Designing a minibinder against a WbuC family cupin

The target is a cupin fold metalloprotein of the WbuC family, from Halobacteriovoraceae.

Target sequence: MGAEFSKEDIVVVNKELFSSLKSKAEKEKLKRFRLCLHKDHESPIQEMIIAINHMSYVQPHRHPGGRVESYSILEGELDVFIFDEEGKIKDLITLSSQGSSRILRIENNNWHMPIAKSEWAVYHEILEGPFVKDEVVEYADWAPEQDSKNAYSYRKELYGI

Starting binder sequence: NEDEEYKKKLEEMLEAVKKGGVDGEFLEEAEAYAMELLENSEDEEVIDIAKELLDRILFVRAR

A model of the two together, with the target as the first chain:
């Protein structure tokens, strides 16, 4: 899994870190990598800096149990699709580090999928903790699995092209 | 061999799409070629390059 944990009490998130995370993400099959800023699963705030490539397919998912999640774009552009229970698009939000929309808050059972709209996107993610193993992420059955050959056709359909 | 020919052509198309300046007809041909190989090839390298080409085509078209 493409992740590391910070051991520092004070962490500066800067362009050098963005470059480092993108280099690590490029080596991952999933083309994404995260730096966890929280110390462990017990942290009331689960917090990550994520580098994601335009090629990275993130299966639509949700966080059951009423958990709050926020995305803040730090570099590039990130599209976030919001789906209804049947997998139909309810909304598409574009977060851009050079635009007006920079933060998206997602609460309780909303199906969502981030996808980099730029070559790379780097974003800050906060998820309500504590992290209870195997109960925090639910993947949508109506969408292709992470490694599916259907991921291209699915994404093409979502963009209407 | 066949698989080597497929990989070479996929890589040439991928480089062309990355370089830019290709027209819509080129993108349609590259997509069709990559989709055919993705569906029918048993060679993992052919499949991987086809996926990368398709992802790059999507990136270009979604702009």
């Amino acid at each position: 899994m493409g992740a590391e944990f910070s051991k520092e009490d004070i962490v500066v998130v800067n362009k050098e870190l963005f470059s480092s995370l993108k280099s690590k993400a490029e080596k991952e099959k999933l083309k994404r990598f995260r730096l966890c800023l929280h110390k462990d699963h017990e942290s009331p705030i689960q917090e990550m800096i994520i580098a994601i490539n335009h090629m990275s397919y993130v299966q639509p998912h949700r966080h059951p149990g009423g958990r709050v999640e926020s995305y803040s774009i730090l570099e590039g552009e990130l599209d976030v699709f919001i789906f209804d229970e049947e997998g139909k698009i309810k909304d598409l939000i574009t977060l851009s580090s050079q635009g007006s929309s920079r933060i998206l808050r997602i609460e309780n059972n909303n199906w969502h999928m981030p996808i980099a709209k730029s070559e790379w996107a780097v974003y800050h993610e906060i998820l309500e903790g504590p992290f209870v193993k195997d109960e925090v992420v639910e993947y949508a059955d109506w969408a292709p699995e992470q490694d599916s050959k259907n991921a291209y056709s699915y994404r093409k359909e979502l963009y209407g092209i | 061999n066949e698989d080597e020919e497929y990989k070479k052509k996929l890589e040439e198309m991928l480089e062309a799409v990355k370089k830019g300046g290709v027209d819509g007809e080129f993108l349609e041909e590259a997509e069709a070629y990559a989709m055919e190989l993705l569906e029918n090839s048993e060679d993992e390298e052919v499949i991987d390059i086809a996926k990368e080409l398709l992802d790059r085509i999507l990136f270009v078209r979604a702009r």

Every structure and binding outcome here is predicted by computation rather than measured.

How does changing the binder's Phe59 to Ala affect recognition of the target?

Result: Predicted recognition suffers. Phe59, in the binder's third helix, rests against the target's His54, Ser118 and Glu119. With alanine the binder cannot be placed reliably, suggesting that the ring helps seat it. The starting design remains the template, the best design so far and the basis of the next variant.

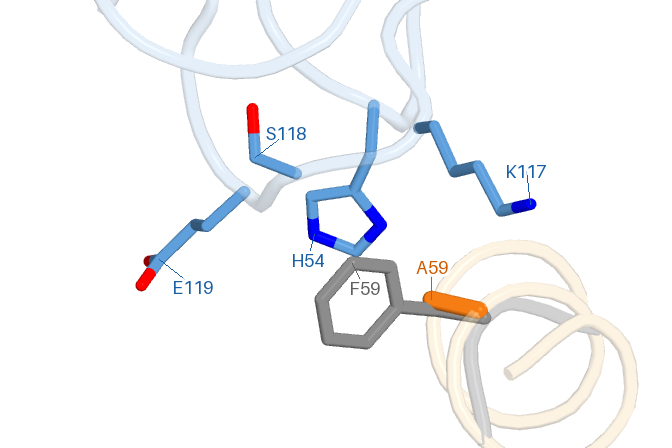
Phe59 to Ala, with the old side chain gray, the new one orange, and target His54, Lys117, Ser118 and Glu119 blue. These views use one predicted model apiece and draw its polar contacts as dashes; the text follows the consensus of the predictions, so the two can differ.

True or false: the Leu38 to Ala variant is predicted to bind less tightly than the template.

Result: True, modelled binding is weaker. Leu38, in the second helix, only grazes the target's Lys149, and alanine does the same, so the contacts do not explain the loss.

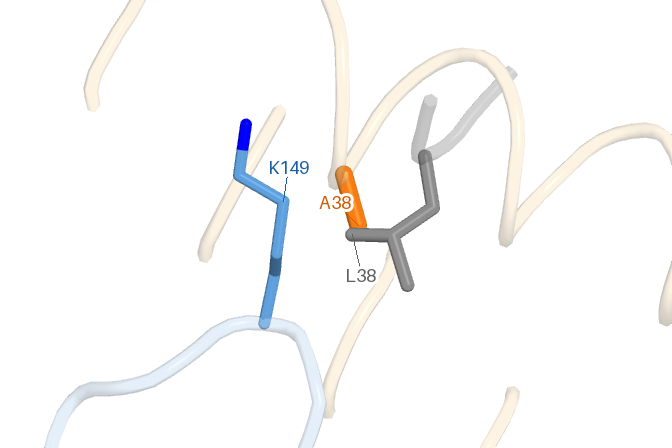
Leu38 to Ala, beside target Lys149.

How does Arg63 to Tyr change binding?

Result: It erodes predicted binding. Arg63 ends the binder chain and has no lasting contact with the target, yet tyrosine leaves the docking uncertain. No lost arginine contact accounts for this.

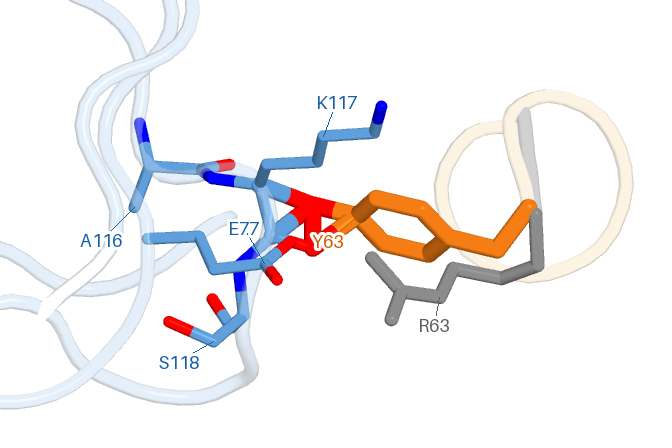
Arg63 to Tyr, with target Glu77, Ala116, Lys117 and Ser118.

Does Phe59 to Tyr do anything to binding at all?

Result: Yes, it strengthens predicted binding. Tyrosine keeps the ring against the target's His54, Ser118 and Glu119, and its hydroxyl may suit this polar patch. Elsewhere, the backbone of binder Ala62 gains a hydrogen bond to target Lys117, while binder Leu58 loses contact with target Ile161. Tyr59 joins the template.

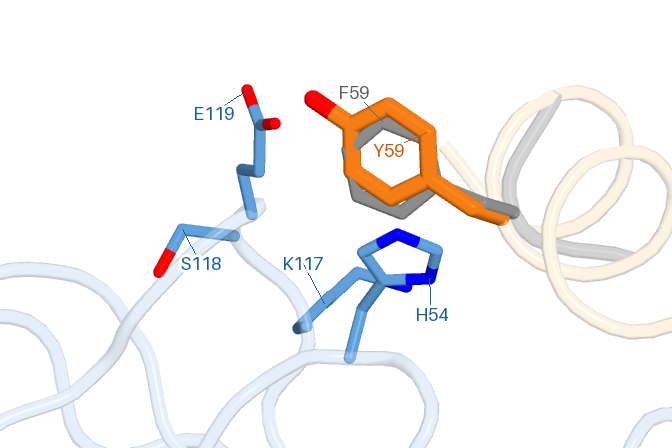
Phe59 to Tyr, with target His54, Lys117, Ser118 and Glu119.

Is there any binding penalty from Tyr59 to Pro?

Result: Yes, a large predicted penalty. Proline touches only the target's His54 and probably distorts the helix. Binder Arg56, Arg61 and Ala62 lose their links to target Glu119, Ile161 and Lys117, respectively. A new hydrogen bond from binder Lys51 to the backbone of target Asp147 evidently cannot compensate.

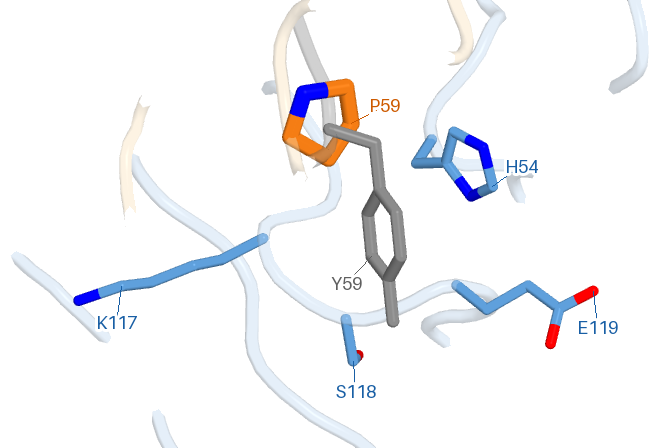
Tyr59 to Pro, with target His54, Lys117, Ser118 and Glu119.

Would you expect Glu31 to Asp to destabilise the complex?

Result: Yes, the modelled complex is much less stable. From the second helix, Glu31 forms a salt bridge with target Lys156 and both hydrogen bonds to and lies against target Tyr152. Aspartate keeps the polar links but loses the packing, so glutamate's extra carbon seems to matter.

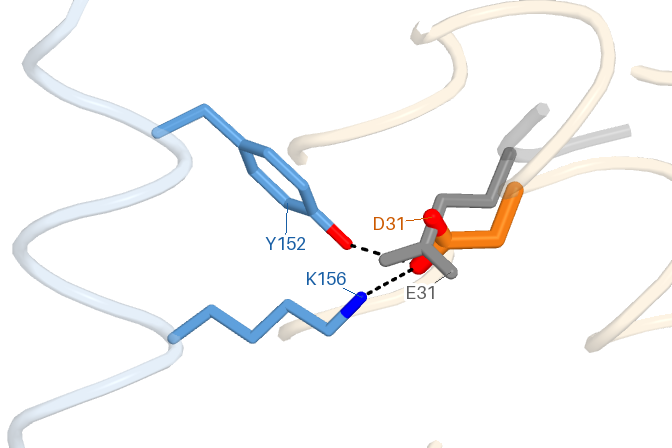
Glu31 to Asp, with target Tyr152 and Lys156.

What effect does Ile57 to Phe have on how well the binder recognises the target?

Result: Predicted recognition suffers badly. Ile57, in the third helix, merely brushes target Tyr152, yet the variant has no dependable docking position. The bulkier ring may disturb the binder's own packing, though the contacts do not establish that.

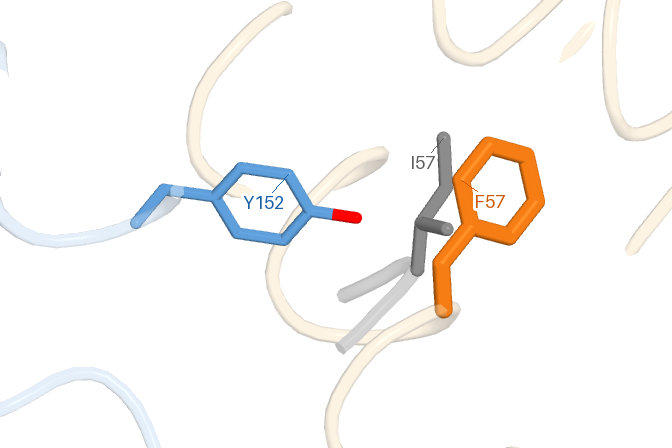
Ile57 to Phe, beside target Tyr152.

True or false: the Arg56 to Trp variant is predicted to bind less tightly than the template.

Result: False; it is predicted to bind more tightly. This third-helix position trades a salt bridge with target Glu119 for packing against both that residue and target His54. Binder Ile47 and Lys51 also come to rest on target Lys149. A broad ring appears more useful here than a charge pair, and Trp56 is carried forward.

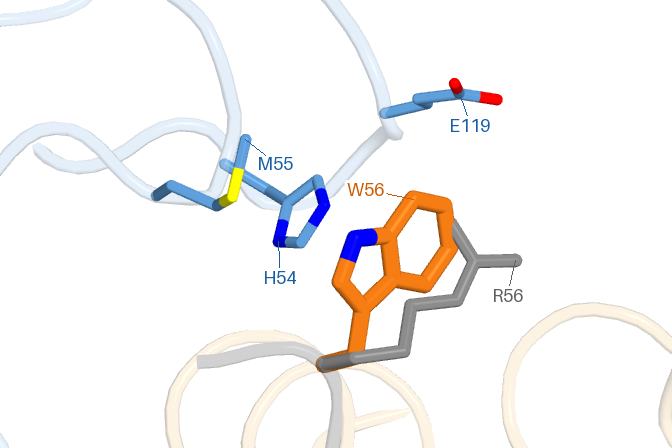
Arg56 to Trp, with target His54, Met55 and Glu119.

Briefly, what does Asp55 to Glu do to binding?

Result: It erodes computed binding. Either acid at this third-helix position touches target Met55 and forms a salt bridge with target Arg155. The contacts leave the decline unexplained, though the longer side chain may fit less comfortably.

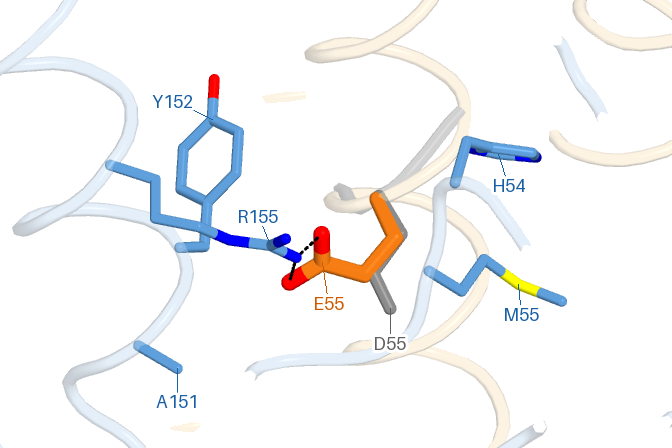
Asp55 to Glu, with target Met55, Arg155 and their neighbours.

Does Leu54 to Arg make any difference to binding?

Result: Yes, it greatly weakens predicted binding. Leu54, in the third helix, lies against the target's Tyr152, and with arginine no convincing complex emerges. A long, charged side chain is probably a poor replacement for this compact, nonpolar contact.

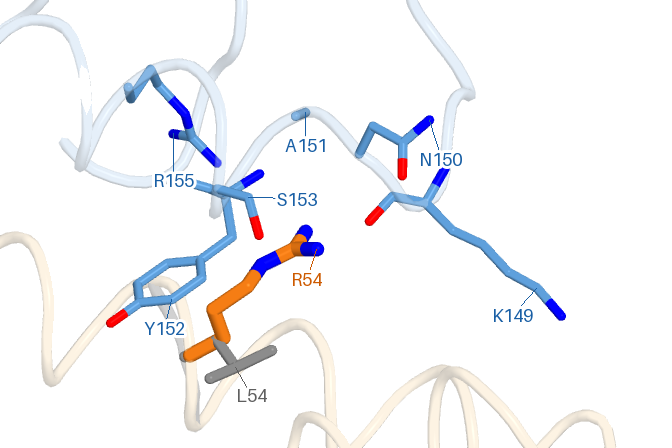
Leu54 to Arg, overlaid on the template's pose, with target Tyr152, Arg155 and nearby residues.

Does Glu31 to Gln carry a binding penalty?

Result: Yes, a heavy one in the prediction, with the binder's placement left uncertain. Glutamine has the length to reach target Tyr152 but lacks the charge for a salt bridge with target Lys156. Together with the aspartate variant, this suggests that the position needs both reach and negative charge.

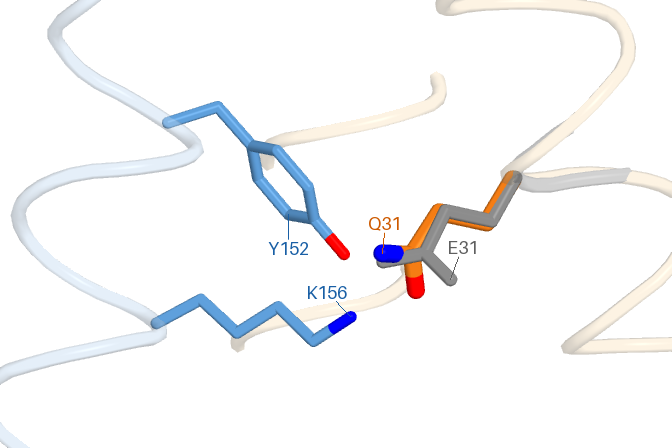
Glu31 to Gln, overlaid on the template's pose, with target Tyr152 and Lys156.

Should we expect Trp56 to Ser to destabilise the complex?

Result: Yes, the complex is predicted to be far less stable. Tryptophan covers the target's His54 and Glu119, whereas serine scarcely reaches that histidine. Binder Ile47 and Lys51 also part from target Lys149. Serine is probably too small to supply the same surface.

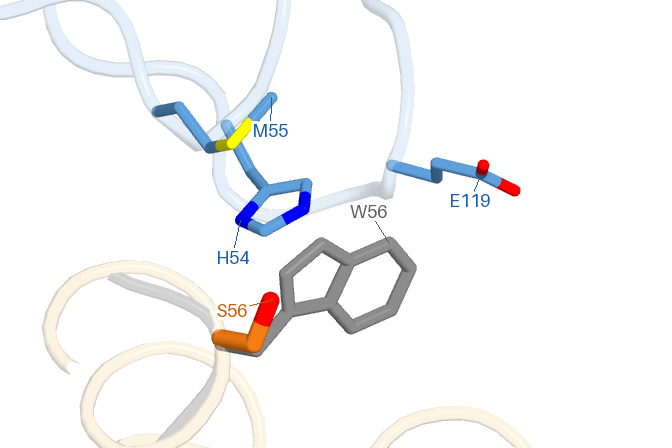
Trp56 to Ser, with target His54, Met55 and Glu119.

How does recognition of the target respond to Leu58 to Gln?

Result: Modelled recognition falls sharply. Leu58, in the third helix, nestles among the target's Tyr152, Arg155 and Lys156, while the glutamine variant finds no reliable fit. Despite their charged tips, arginine and lysine have hydrocarbon stems, which with the tyrosine ring likely favor a nonpolar partner.

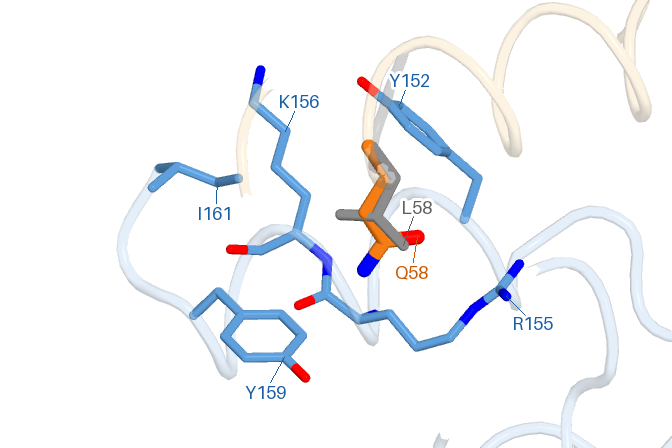
Leu58 to Gln, overlaid on the template's pose, with target Tyr152, Arg155, Lys156, Tyr159 and Ile161.

True or false: Trp56 to His gives looser predicted binding than the template.

Result: True, predicted binding is far looser. Histidine still meets target His54 but no longer covers target Glu119, and binder Glu52 loses contact with target Met55. An aromatic ring alone seems insufficient, and tryptophan's size may be what counts.

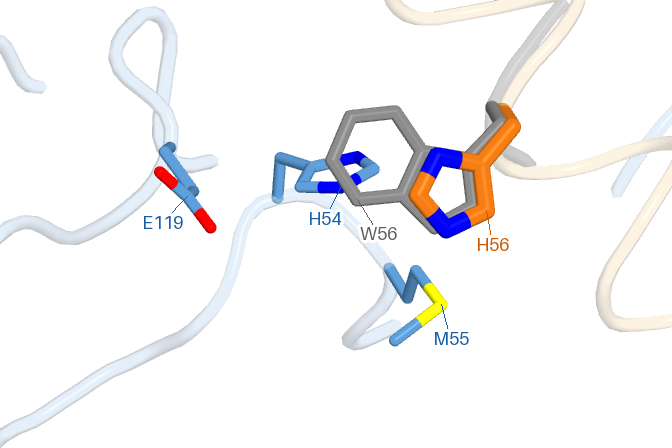
Trp56 to His, with target His54, Met55 and Glu119.

In short, how does Tyr59 to Ser alter binding?

Result: It severely erodes predicted binding. Serine touches and hydrogen bonds to target His54 but gives up target Ser118 and Glu119. Binder Ile47 and Ala62 also lose their links to target Lys149 and Lys117, respectively. The new hydrogen bond apparently cannot replace a ring.

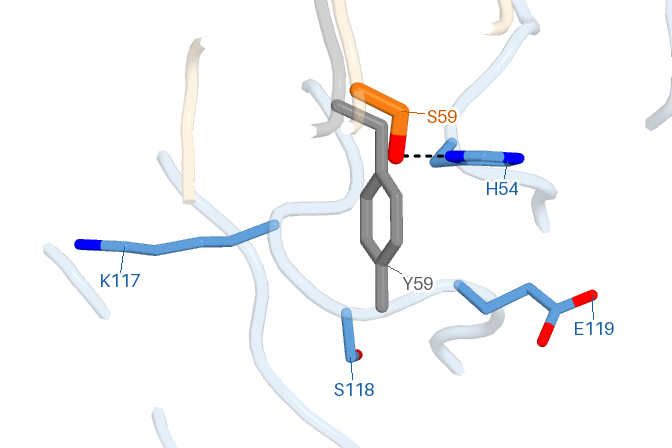
Tyr59 to Ser, with target His54, Lys117, Ser118 and Glu119.

Does Leu38 to Trp affect binding at all?

Result: Yes, it weakens computed binding. In the current template, Leu38 leans on target Lys149 and hydrogen bonds to it through the binder's backbone. Tryptophan keeps both and adds a hydrogen bond to the lysine's backbone. However, binder Ile47 and Lys51 leave that lysine, and binder Arg61 loses a hydrogen bond to target Tyr152, so the bulk may displace other useful contacts.

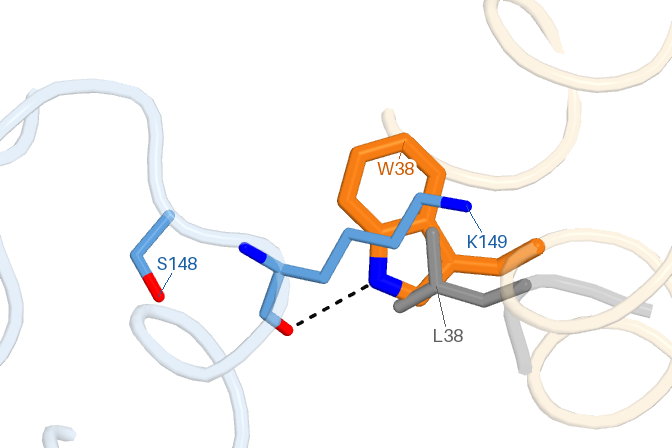
Leu38 to Trp, with target Ser148 and Lys149.

Is there a binding penalty from Ala62 to Ile?

Result: None; the prediction shows a bonus. At the end of the third helix, both residues touch target Tyr159, and the larger isoleucine may cover its ring better. The gain comes despite losing this position's backbone hydrogen bond to target Lys117, along with the contacts of binder Lys51 with target Lys149 and binder Leu58 with target Lys156. Ile62 is kept.

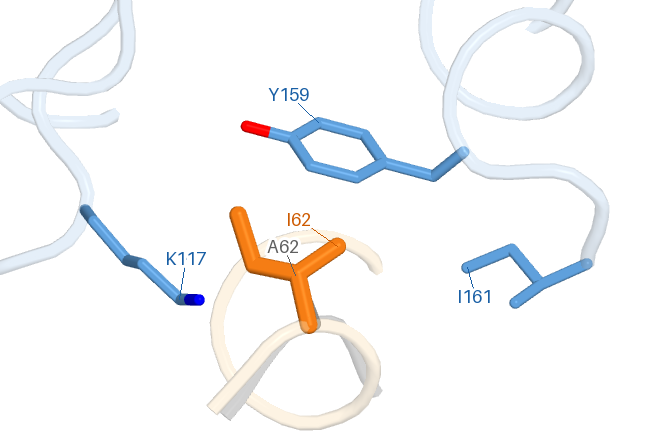
Ala62 to Ile, with target Lys117, Tyr159 and Ile161.

The best design overall combines three substitutions, Arg56 to Trp, Phe59 to Tyr and Ala62 to Ile. It is predicted to bind far better than the starting design, and its interface is modelled with confidence.

Final binder sequence: NEDEEYKKKLEEMLEAVKKGGVDGEFLEEAEAYAMELLENSEDEEVIDIAKELLDWILYVRIR

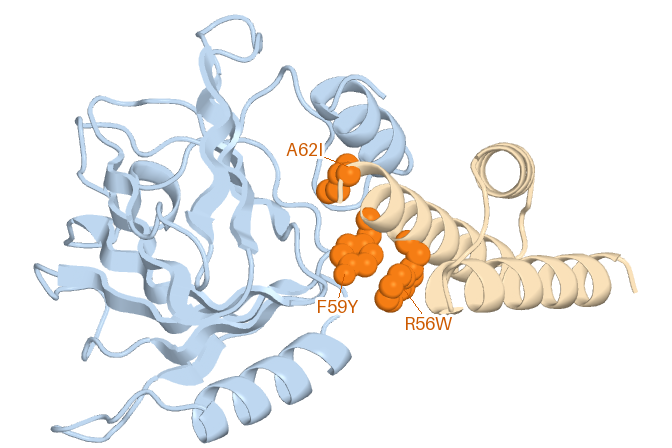
The whole final complex, with the target pale blue, the binder pale orange and the side chains that differ from the start as orange spheres.

The predictions favor a binder that surrounds the target's Tyr152 with nonpolar side chains, here Met35, Leu54 and Leu58, and hydrogen bonds to it through Glu31 and Arg61. They also favor acids of particular lengths: glutamate at binder position 31 for target Lys156, and aspartate at 55 for target Arg155. Around the target's His54 and Glu119, large aromatic side chains do best, with tryptophan at binder position 56 and tyrosine at 59. Binder Ile62 suits target Tyr159, and the medium-sized binder Leu38 beats both alanine and tryptophan beside target Lys149.

The same predictions argue against shrinking the rings at binder positions 56 and 59, putting proline at 59, shortening or neutralising Glu31, or replacing Leu54 or Leu58 with something charged or polar. The binder's Ile57 and Arg63 also deserve caution: they make little or no contact with the target, yet the aromatic substitution tried at each lowers predicted binding.